The target is a putative antitoxin component of a toxin-antitoxin system from Deinococci, and the sequence shown may be just one domain of it. Antitoxins of this kind generally keep a partner toxin in check.

Target sequence: MTATLHDPALESLALFGLHPRDTQEGIRYLLDGLPAEGWDRLLERLGVGERRLAWVVRIPPTTLHRRKQSGRFTPEESERLWRLARLVTHAAQVFRTPEGVARWFSRPNRALGGATPLEYARTPLGAEEVERVLERILDGGPA

The binder is a 63-residue miniprotein made of helices.

Starting design: MTREERRQKRLMREILETIKELAKYEAPDDLMGIFEFFAEKYGLKKTEENREIAREYIKELFK

Computed backbone of the complex, before any changes:
């Protein structure tokens, strides 16, 4: 079995213009740092302003300015961006429109104690919980 | 009723039961998106009649 691996972890890297053939290549891209071009694509997919996205991924505005100049995020920043991009990729499998994805991420959700998915995505633990909510939907339906 | 018609009715019922459970957490227009996802995934015909049935069902859940 050598079928192409398709999962949000690797597919989400397309937001940064990257198309890893396997997990090993994806890991290398993350360790090299993600291209800054992905920033605007995340803004568009989430329907939020730059200040809100910077807050979610915990990149100070002055740092963000420098990353746009250098063209690349650090590995640590890239992990946070990738984590959010993976959630976006998951959500896009359920909600077929960009507006649906954006709305879901910004709306309070009782499964998250009334917080928004964007708020939860600020930490690894919160992002895992958002992922669980999405996976429950993706795997749900008729038994 | 044909075998396919029975399957479609069963699928609709089961999808809407899942929608009802998710309504504890998700908003109406998000539930409509989830309905569309389940219809595609499980082979429920994506007709305007079925969409209207789902919209009315979801509307009733939030009255």
């Amino acid at each position: 079995m050598t079928a192409t691996l398709h999962d949000p972890a690797l597919e989400s890297l397309a937001l940064f213009g990257l198309h890893p053939r396997d997990t090993q290549e994806g890991i290398r891209y993350l360790l090299d740092g993600l291209p800054a071009e992905g920033w605007d694509r995340l803004l568009e997919r989430l329907g939020v302003g730059e200040r809100r996205l910077a807050w979610v991924v915990r990149i100070p505005p002055t740092t963000l300015h420098r990353r746009k100049q250098s063209g690349r995020f650090t590995p640590e920043e890239s992990e946070r961006l990738w984590r959010l991009a993976r959630l976006v990729t998951h959500a896009a499998q359920v909600f077929r429109t960009p507006e649906g994805v954006a709305r879901w991420f910004s709306r309070p959700n009782r499964a998250l104690g009334g917080a928004t998915p964007l708020e939860y995505a600020r930490t690894p633990l919160g992002a895992e919980e958002v992922e669980r909510v999405l996976e429950r939907i993706l795997d749900g339906g008729p038994a | 009723m044909t075998r396919e018609e029975r399957r479609q009715k069963r699928l609709m019922r089961e999808i809407l039961e899942t929608i009802k459970e998710l309504a504890k957490y998700e908003a109406p227009d998000d539930l409509m998106g989830i309905f569309e996802f389940f219809a595609e995934k499980y082979g429920l015909k994506k007709t305007e009649e079925n969409r209207e049935i789902a919209r009315e069902y979801i509307k009733e859940l939030f009255k």

Every structure and every outcome here is computed: a model judges the interface, and nothing has been measured.

How does the starting design sit? Its first two helices, and the loop between them, cover the target. Leu11, Glu14 and Ile15 on helix 1 rest against the target's Pro142, and Thr18 meets Gly141. At the end of that helix, Tyr25 lies on Arg110 and Ala111. In the loop, Glu26 hydrogen-bonds to Trp104 and Asn109. On helix 2, Asp29 and Asp30 form salt bridges with Arg103 and Arg107, while Ile34, Phe37 and Phe38 cover the stretch around Phe95, Ile137 and Leu138. Lys41 and Tyr42 hydrogen-bond to the target's backbone at Leu138 and Gly140. This design is the first template, and each step tries one edit on the current template.

## Step 1: Glu26 to Val

Would you expect Glu26 to Val to help this binder engage the target? No, it is predicted to hinder engagement severely, so the template stays. Glu26 sits in the loop, hydrogen-bonded to the target's Trp104 and Asn109. With Val26 the model finds no dependable placement for the binder. A likely reason is that valine's side chain cannot hydrogen-bond.

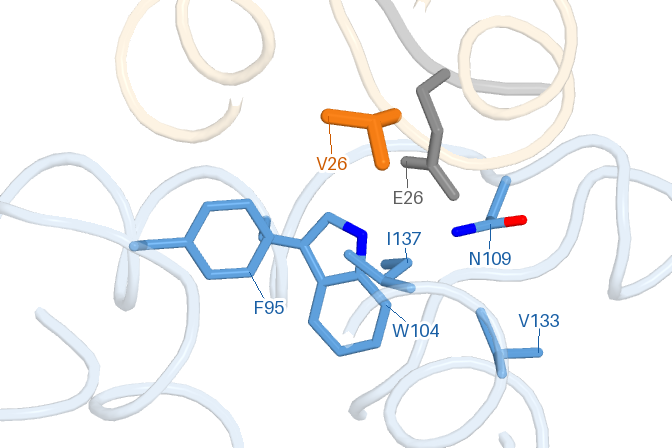
Glu26 to Val, with the old side chain in gray, the new one in orange, and the target's Phe95, Trp104, Asn109, Val133 and Ile137 in blue. The close-ups each come from a single predicted structure, whose polar contacts are dashed; the discussion ignores those that don't recur across predictions.

## Step 2: Phe37 to Leu

Suppose the template acquires Phe37 to Leu: which direction would binding move? Downward, by the model's estimate, though not drastically. The template is kept. Phe37, on helix 2, covers the target's Gln93, Val94 and Leu138; Leu37 keeps only Val94. The smaller side chain probably leaves part of that surface uncovered.

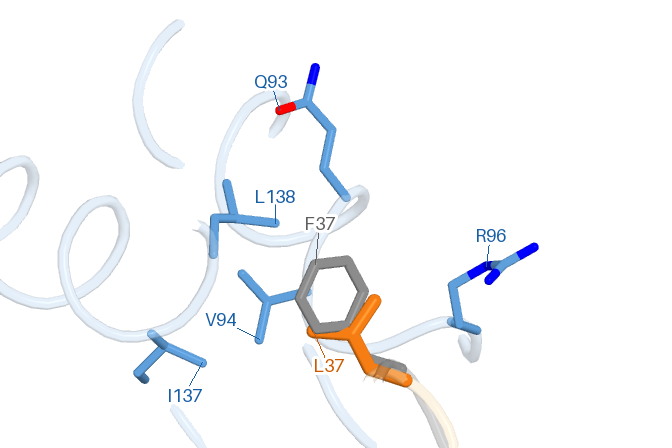
Phe37 to Leu, beside the target's Gln93, Val94, Arg96, Ile137 and Leu138.

## Step 3: Phe38 to Glu

Does Phe38 to Glu reduce the binder's affinity for the target? Yes, the predicted loss is large, and the edit is dropped. Phe38, on helix 2, lies against Ile137, Gly140 and Gly141 of the target. Glu38 leaves no trustworthy pose to read. Presumably a charged side chain is a poor substitute for an aromatic ring on this largely nonpolar patch.

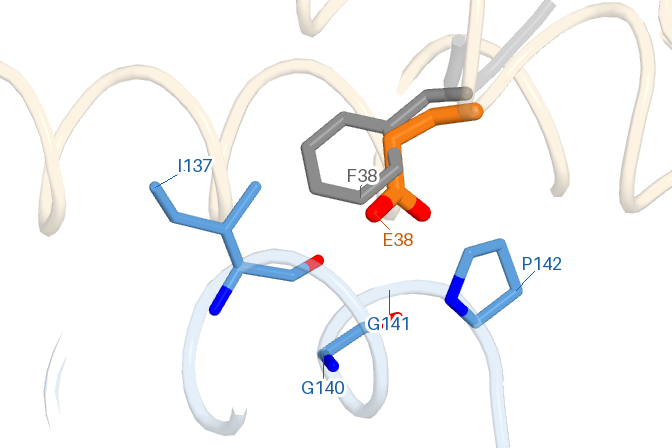
Phe38 to Glu, beside the target's Ile137, Gly140, Gly141 and Pro142.

## Step 4: Asp29 to Thr

Would Asp29 to Thr help the binder engage the target? No, engagement is expected to suffer badly, and the template is unchanged. Asp29, near the start of helix 2, pairs with the target's Arg103 and Arg107 through salt bridges. Thr29 is neutral and cannot form them, which may be why the modelled complex loses its definition.

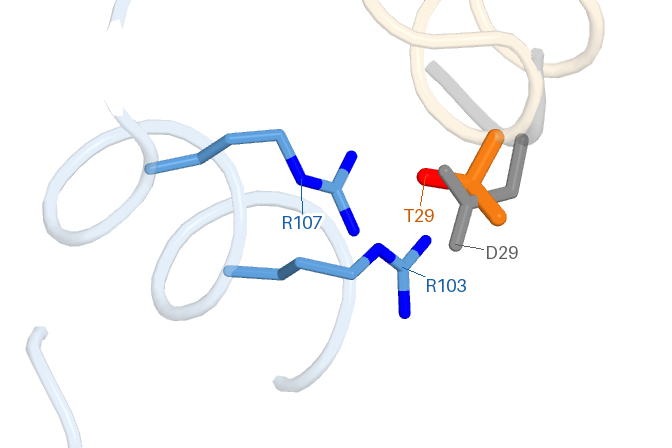
Asp29 to Thr, laid onto the earlier design's pose, beside the target's Arg103 and Arg107.

## Step 5: Leu22 to Ile

If the template takes on Leu22 to Ile, where does binding go? Sharply downward, according to the prediction, so Leu22 stays. This one is a puzzle. Leu22, on helix 1, only grazes the target's Ile137, and isoleucine is equally nonpolar and the same size. Yet the model loses confidence in the pose, and the contacts do not explain why.

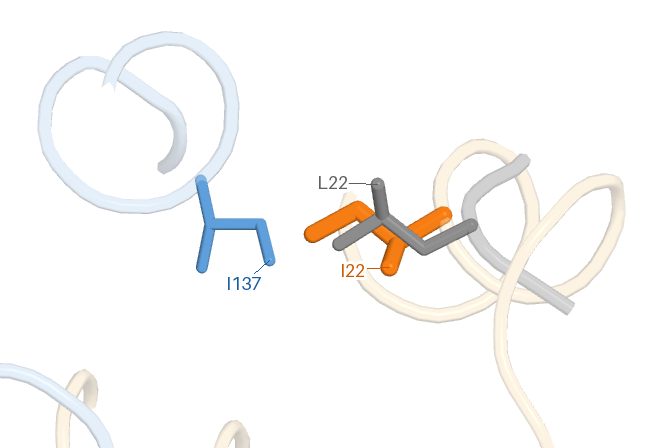
Leu22 to Ile, beside the target's Ile137.

## Step 6: Lys59 to Glu

Does Lys59 to Glu reduce affinity for the target? No, it is predicted to raise it, and Glu59 joins the template. Residue 59 is on helix 3, with no lasting contact to the target before or after the edit. The change reverses a charge, but the contacts give no reason for the gain.

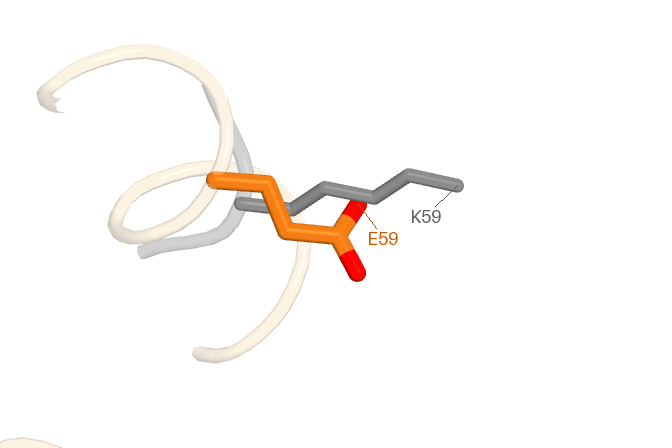
Lys59 to Glu, with no target residue close enough to be drawn.

## Step 7: Ile34 to Trp

Would you expect Ile34 to Trp to improve engagement? No, the model expects it to do serious harm, and the template keeps Ile34. That residue sits on helix 2 against the target's Phe95 and Ile137. Trp34 is also nonpolar but much larger, and no reliable pose comes back. The extra bulk may simply not fit.

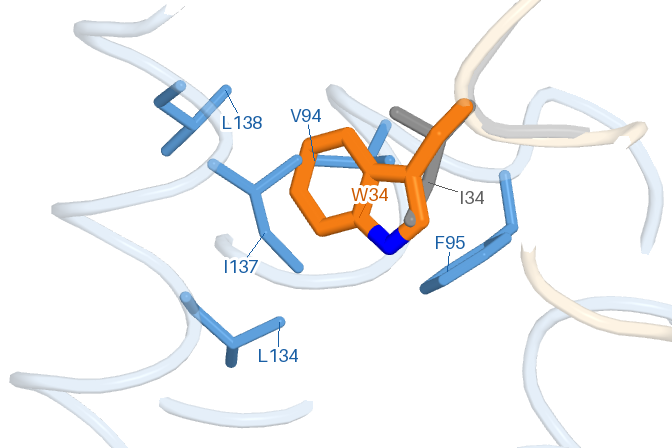
Ile34 to Trp, laid onto the earlier design's pose, beside the target's Val94, Phe95, Leu134, Ile137 and Leu138.

## Step 8: Tyr25 to Asp

Picture the template with Tyr25 to Asp: which way does binding shift? Far downward, in the prediction, and the edit is not kept. Tyr25, at the end of helix 1, covers the target's Arg110 and Ala111. An acid near an arginine might sound attractive, yet the model cannot place this variant with confidence. Asp25 is small and lacks the ring, so it probably cannot replace the lost coverage.

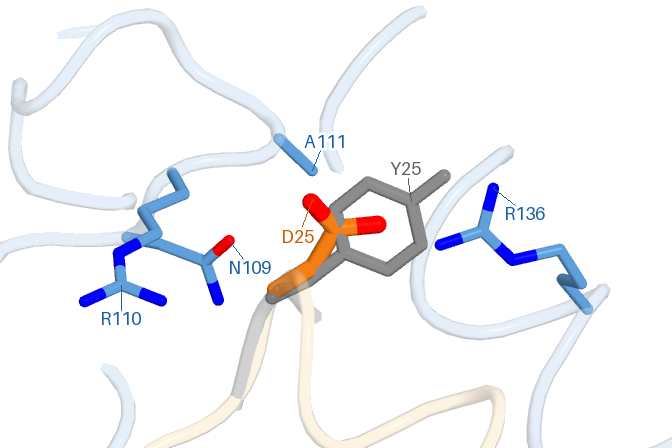
Tyr25 to Asp, laid onto the earlier design's pose, beside the target's Asn109, Arg110, Ala111 and Arg136.

## Step 9: Glu26 to Leu

Does Glu26 to Leu reduce the binder's affinity? Yes, and the modelled drop is again large, so Glu26 remains. Leucine is closer to glutamate in size than valine is, but it too cannot hydrogen-bond to the target's Trp104 and Asn109 through its side chain. The pose becomes unreliable, which suggests that filling the space is not enough here.

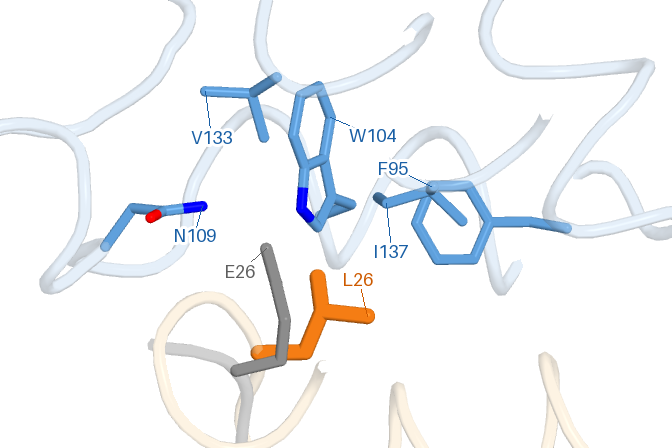
Glu26 to Leu, beside the target's Phe95, Trp104, Asn109, Val133 and Ile137.

## Step 10: Asp29 to His

Would Asp29 to His help this binder hold the target? No, it should hinder engagement, but less severely than Asp29 to Thr. The template stands. His29 still lies against the target's Arg103 and hydrogen-bonds to it, and the backbone of the binder's Lys24 gains a hydrogen bond to Arg110. What disappears is the salt bridge from Asp29 to Arg107. Losing the negative charge plausibly costs more than the new hydrogen bonds return.

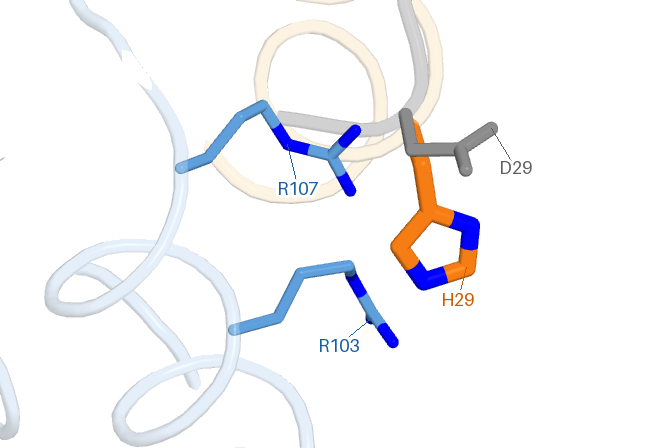
Asp29 to His, beside the target's Arg103 and Arg107.

## Step 11: Asp29 to Trp

With Asp29 to Trp in the template, which direction would binding move? Steeply downward, most likely, and Asp29 is retained. Trp29 offers a large aromatic surface but no negative charge for the target's arginines, and the predicted complex is no longer well defined. Threonine, histidine and tryptophan differ widely in size, yet all three lack the acid.

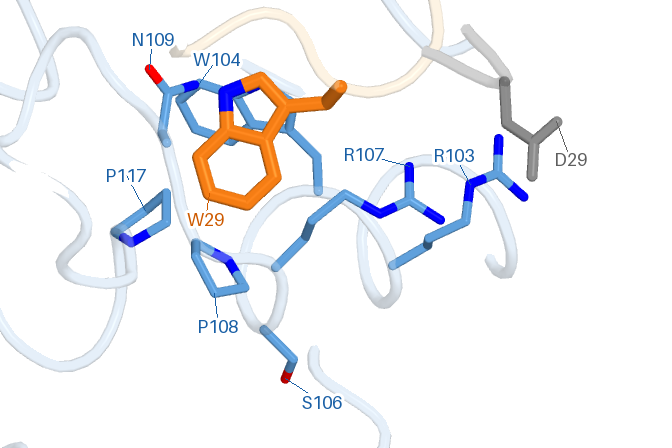
Asp29 to Trp, laid onto the earlier design's pose, beside the target's Arg103, Trp104, Ser106, Arg107, Pro108, Asn109 and Pro117.

## Step 12: Glu26 to Lys

Does Glu26 to Lys weaken affinity for the target? Yes, it is predicted to weaken it greatly, and the template is untouched. Lysine, unlike valine or leucine, can hydrogen-bond through its side chain, but no convincing pose results. Its positive charge is a likely drawback on a surface that includes Arg103, Arg107 and Arg110.

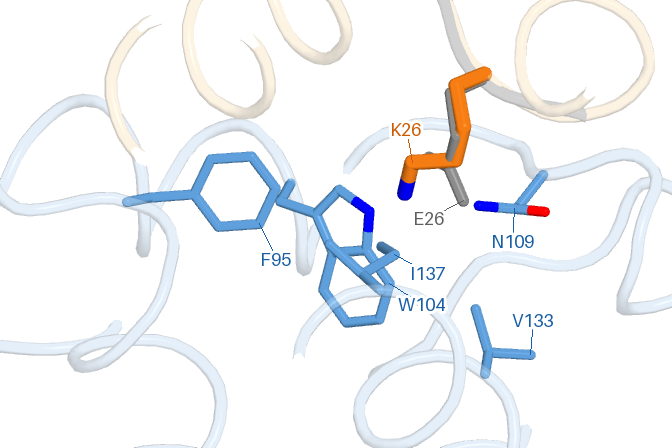
Glu26 to Lys, laid onto the earlier design's pose, beside the target's Phe95, Trp104, Asn109, Val133 and Ile137.

## Step 13: Glu26 to Ile

Would you expect Glu26 to Ile to help engagement? No, a severe loss is predicted, and Glu26 holds its place. Ile26 is another nonpolar side chain that cannot replace the hydrogen bonds to the target's Trp104 and Asn109, and again the model offers no firm pose. Of the residues tried here, only glutamate carries an acid.

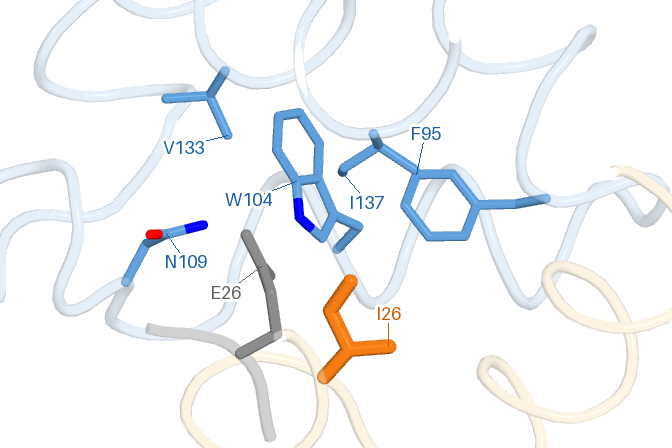
Glu26 to Ile, beside the target's Phe95, Trp104, Asn109, Val133 and Ile137.

## Step 14: Phe38 to Tyr

Let the template acquire Phe38 to Tyr: which direction would binding move? Upward, and by a large step in the prediction, so Tyr38 enters the template. Phe38 lies on the target's Gly140 and Gly141. Tyr38 keeps both contacts, adds packing on Ile137, and hydrogen-bonds to that residue's backbone. Tyrosine retains the aromatic ring and adds a polar hydroxyl, which probably accounts for the gain.

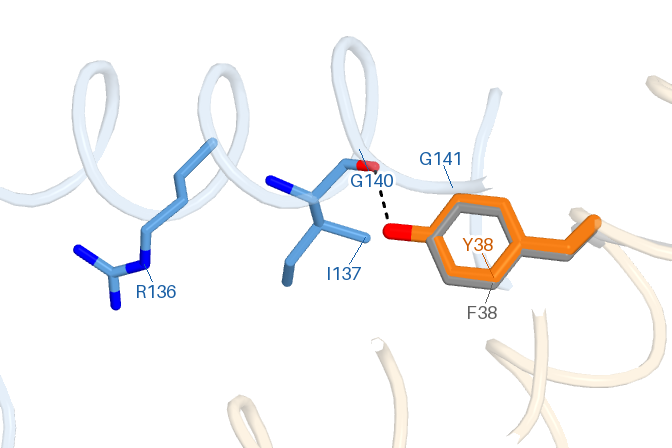
Phe38 to Tyr, beside the target's Arg136, Ile137, Gly140 and Gly141.

## Step 15: Tyr25 to Asp

Does Tyr25 to Asp reduce affinity now that the template carries Glu59 and Tyr38? Yes, the expected loss is still large, and Tyr25 stays. The ring's contacts with the target's Arg110 and Ala111 are at stake as before, and once more no dependable pose appears. The changed template does not seem to make up for the missing aromatic side chain.

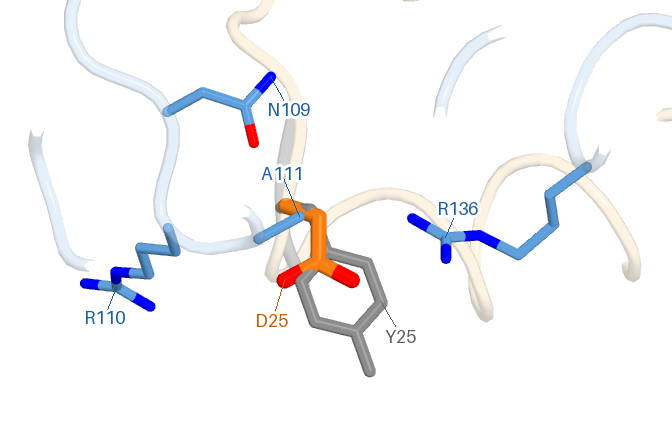
Tyr25 to Asp, laid onto the earlier design's pose, beside the target's Asn109, Arg110, Ala111 and Arg136.

## Step 16: Gly33 to Glu

Would Gly33 to Glu help the binder engage the target? Yes, it is predicted to help, and Glu33 is carried forward. Gly33, on helix 2, has no side chain beyond a hydrogen and only brushes the target's Val94. Glu33 packs on Phe95 and forms a salt bridge with Arg103. Opposite charges meeting is the likely source of the gain.

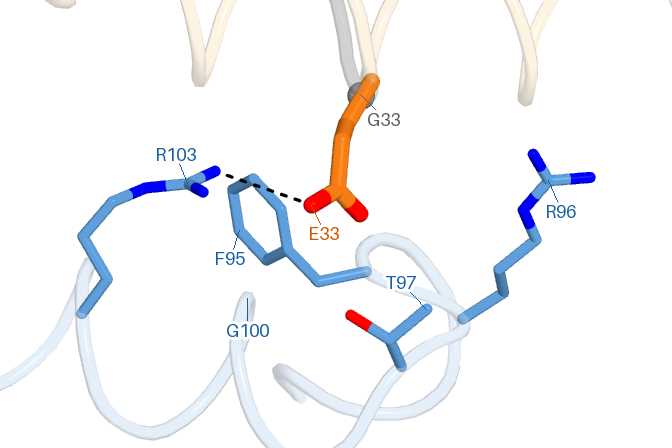
Gly33 to Glu, beside the target's Phe95, Arg96, Thr97, Gly100 and Arg103.

## What this target wants from a binder

The best design is the template after Gly33 to Glu. It carries Glu33, Tyr38 and Glu59, and is predicted to bind far better than the starting design.

Final design: MTREERRQKRLMREILETIKELAKYEAPDDLMEIFEFYAEKYGLKKTEENREIAREYIEELFK

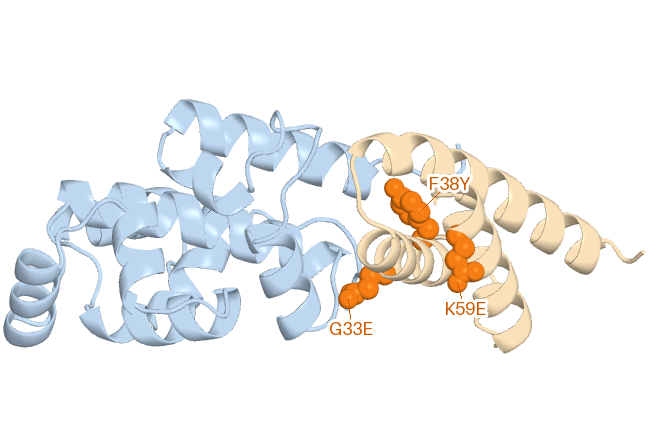
The whole final complex, with the target in pale blue, the binder in pale orange, and the side chains that differ from the start as orange spheres.

The predictions favor acids facing the target's arginines. Asp29 and Asp30 pair with Arg103 and Arg107, and Glu33 adds another partner for Arg103. Every replacement tried at Asp29 loses ground, with histidine the least damaging; Asp30 was never varied. In the loop, keep Glu26 for Trp104 and Asn109: three nonpolar residues and a lysine all fail there in the model.

Around Ile137 to Gly141, the predictions favor aromatic side chains. Position 38 does best with tyrosine, which combines a ring with a hydrogen bond to the backbone, and worst with a charge. Position 37 prefers phenylalanine to the smaller leucine. Ile34 should not give way to tryptophan, and Tyr25 should not become aspartate, even beside Arg110.

Two lessons stay open. Leu22 is best left alone, and Glu59 is preferred to lysine, but the contacts explain neither. Leu11, Glu14, Ile15, Thr18, Lys41 and Tyr42 also touch the target in the final model; they were not varied, so keeping them is a cautious choice rather than a tested one.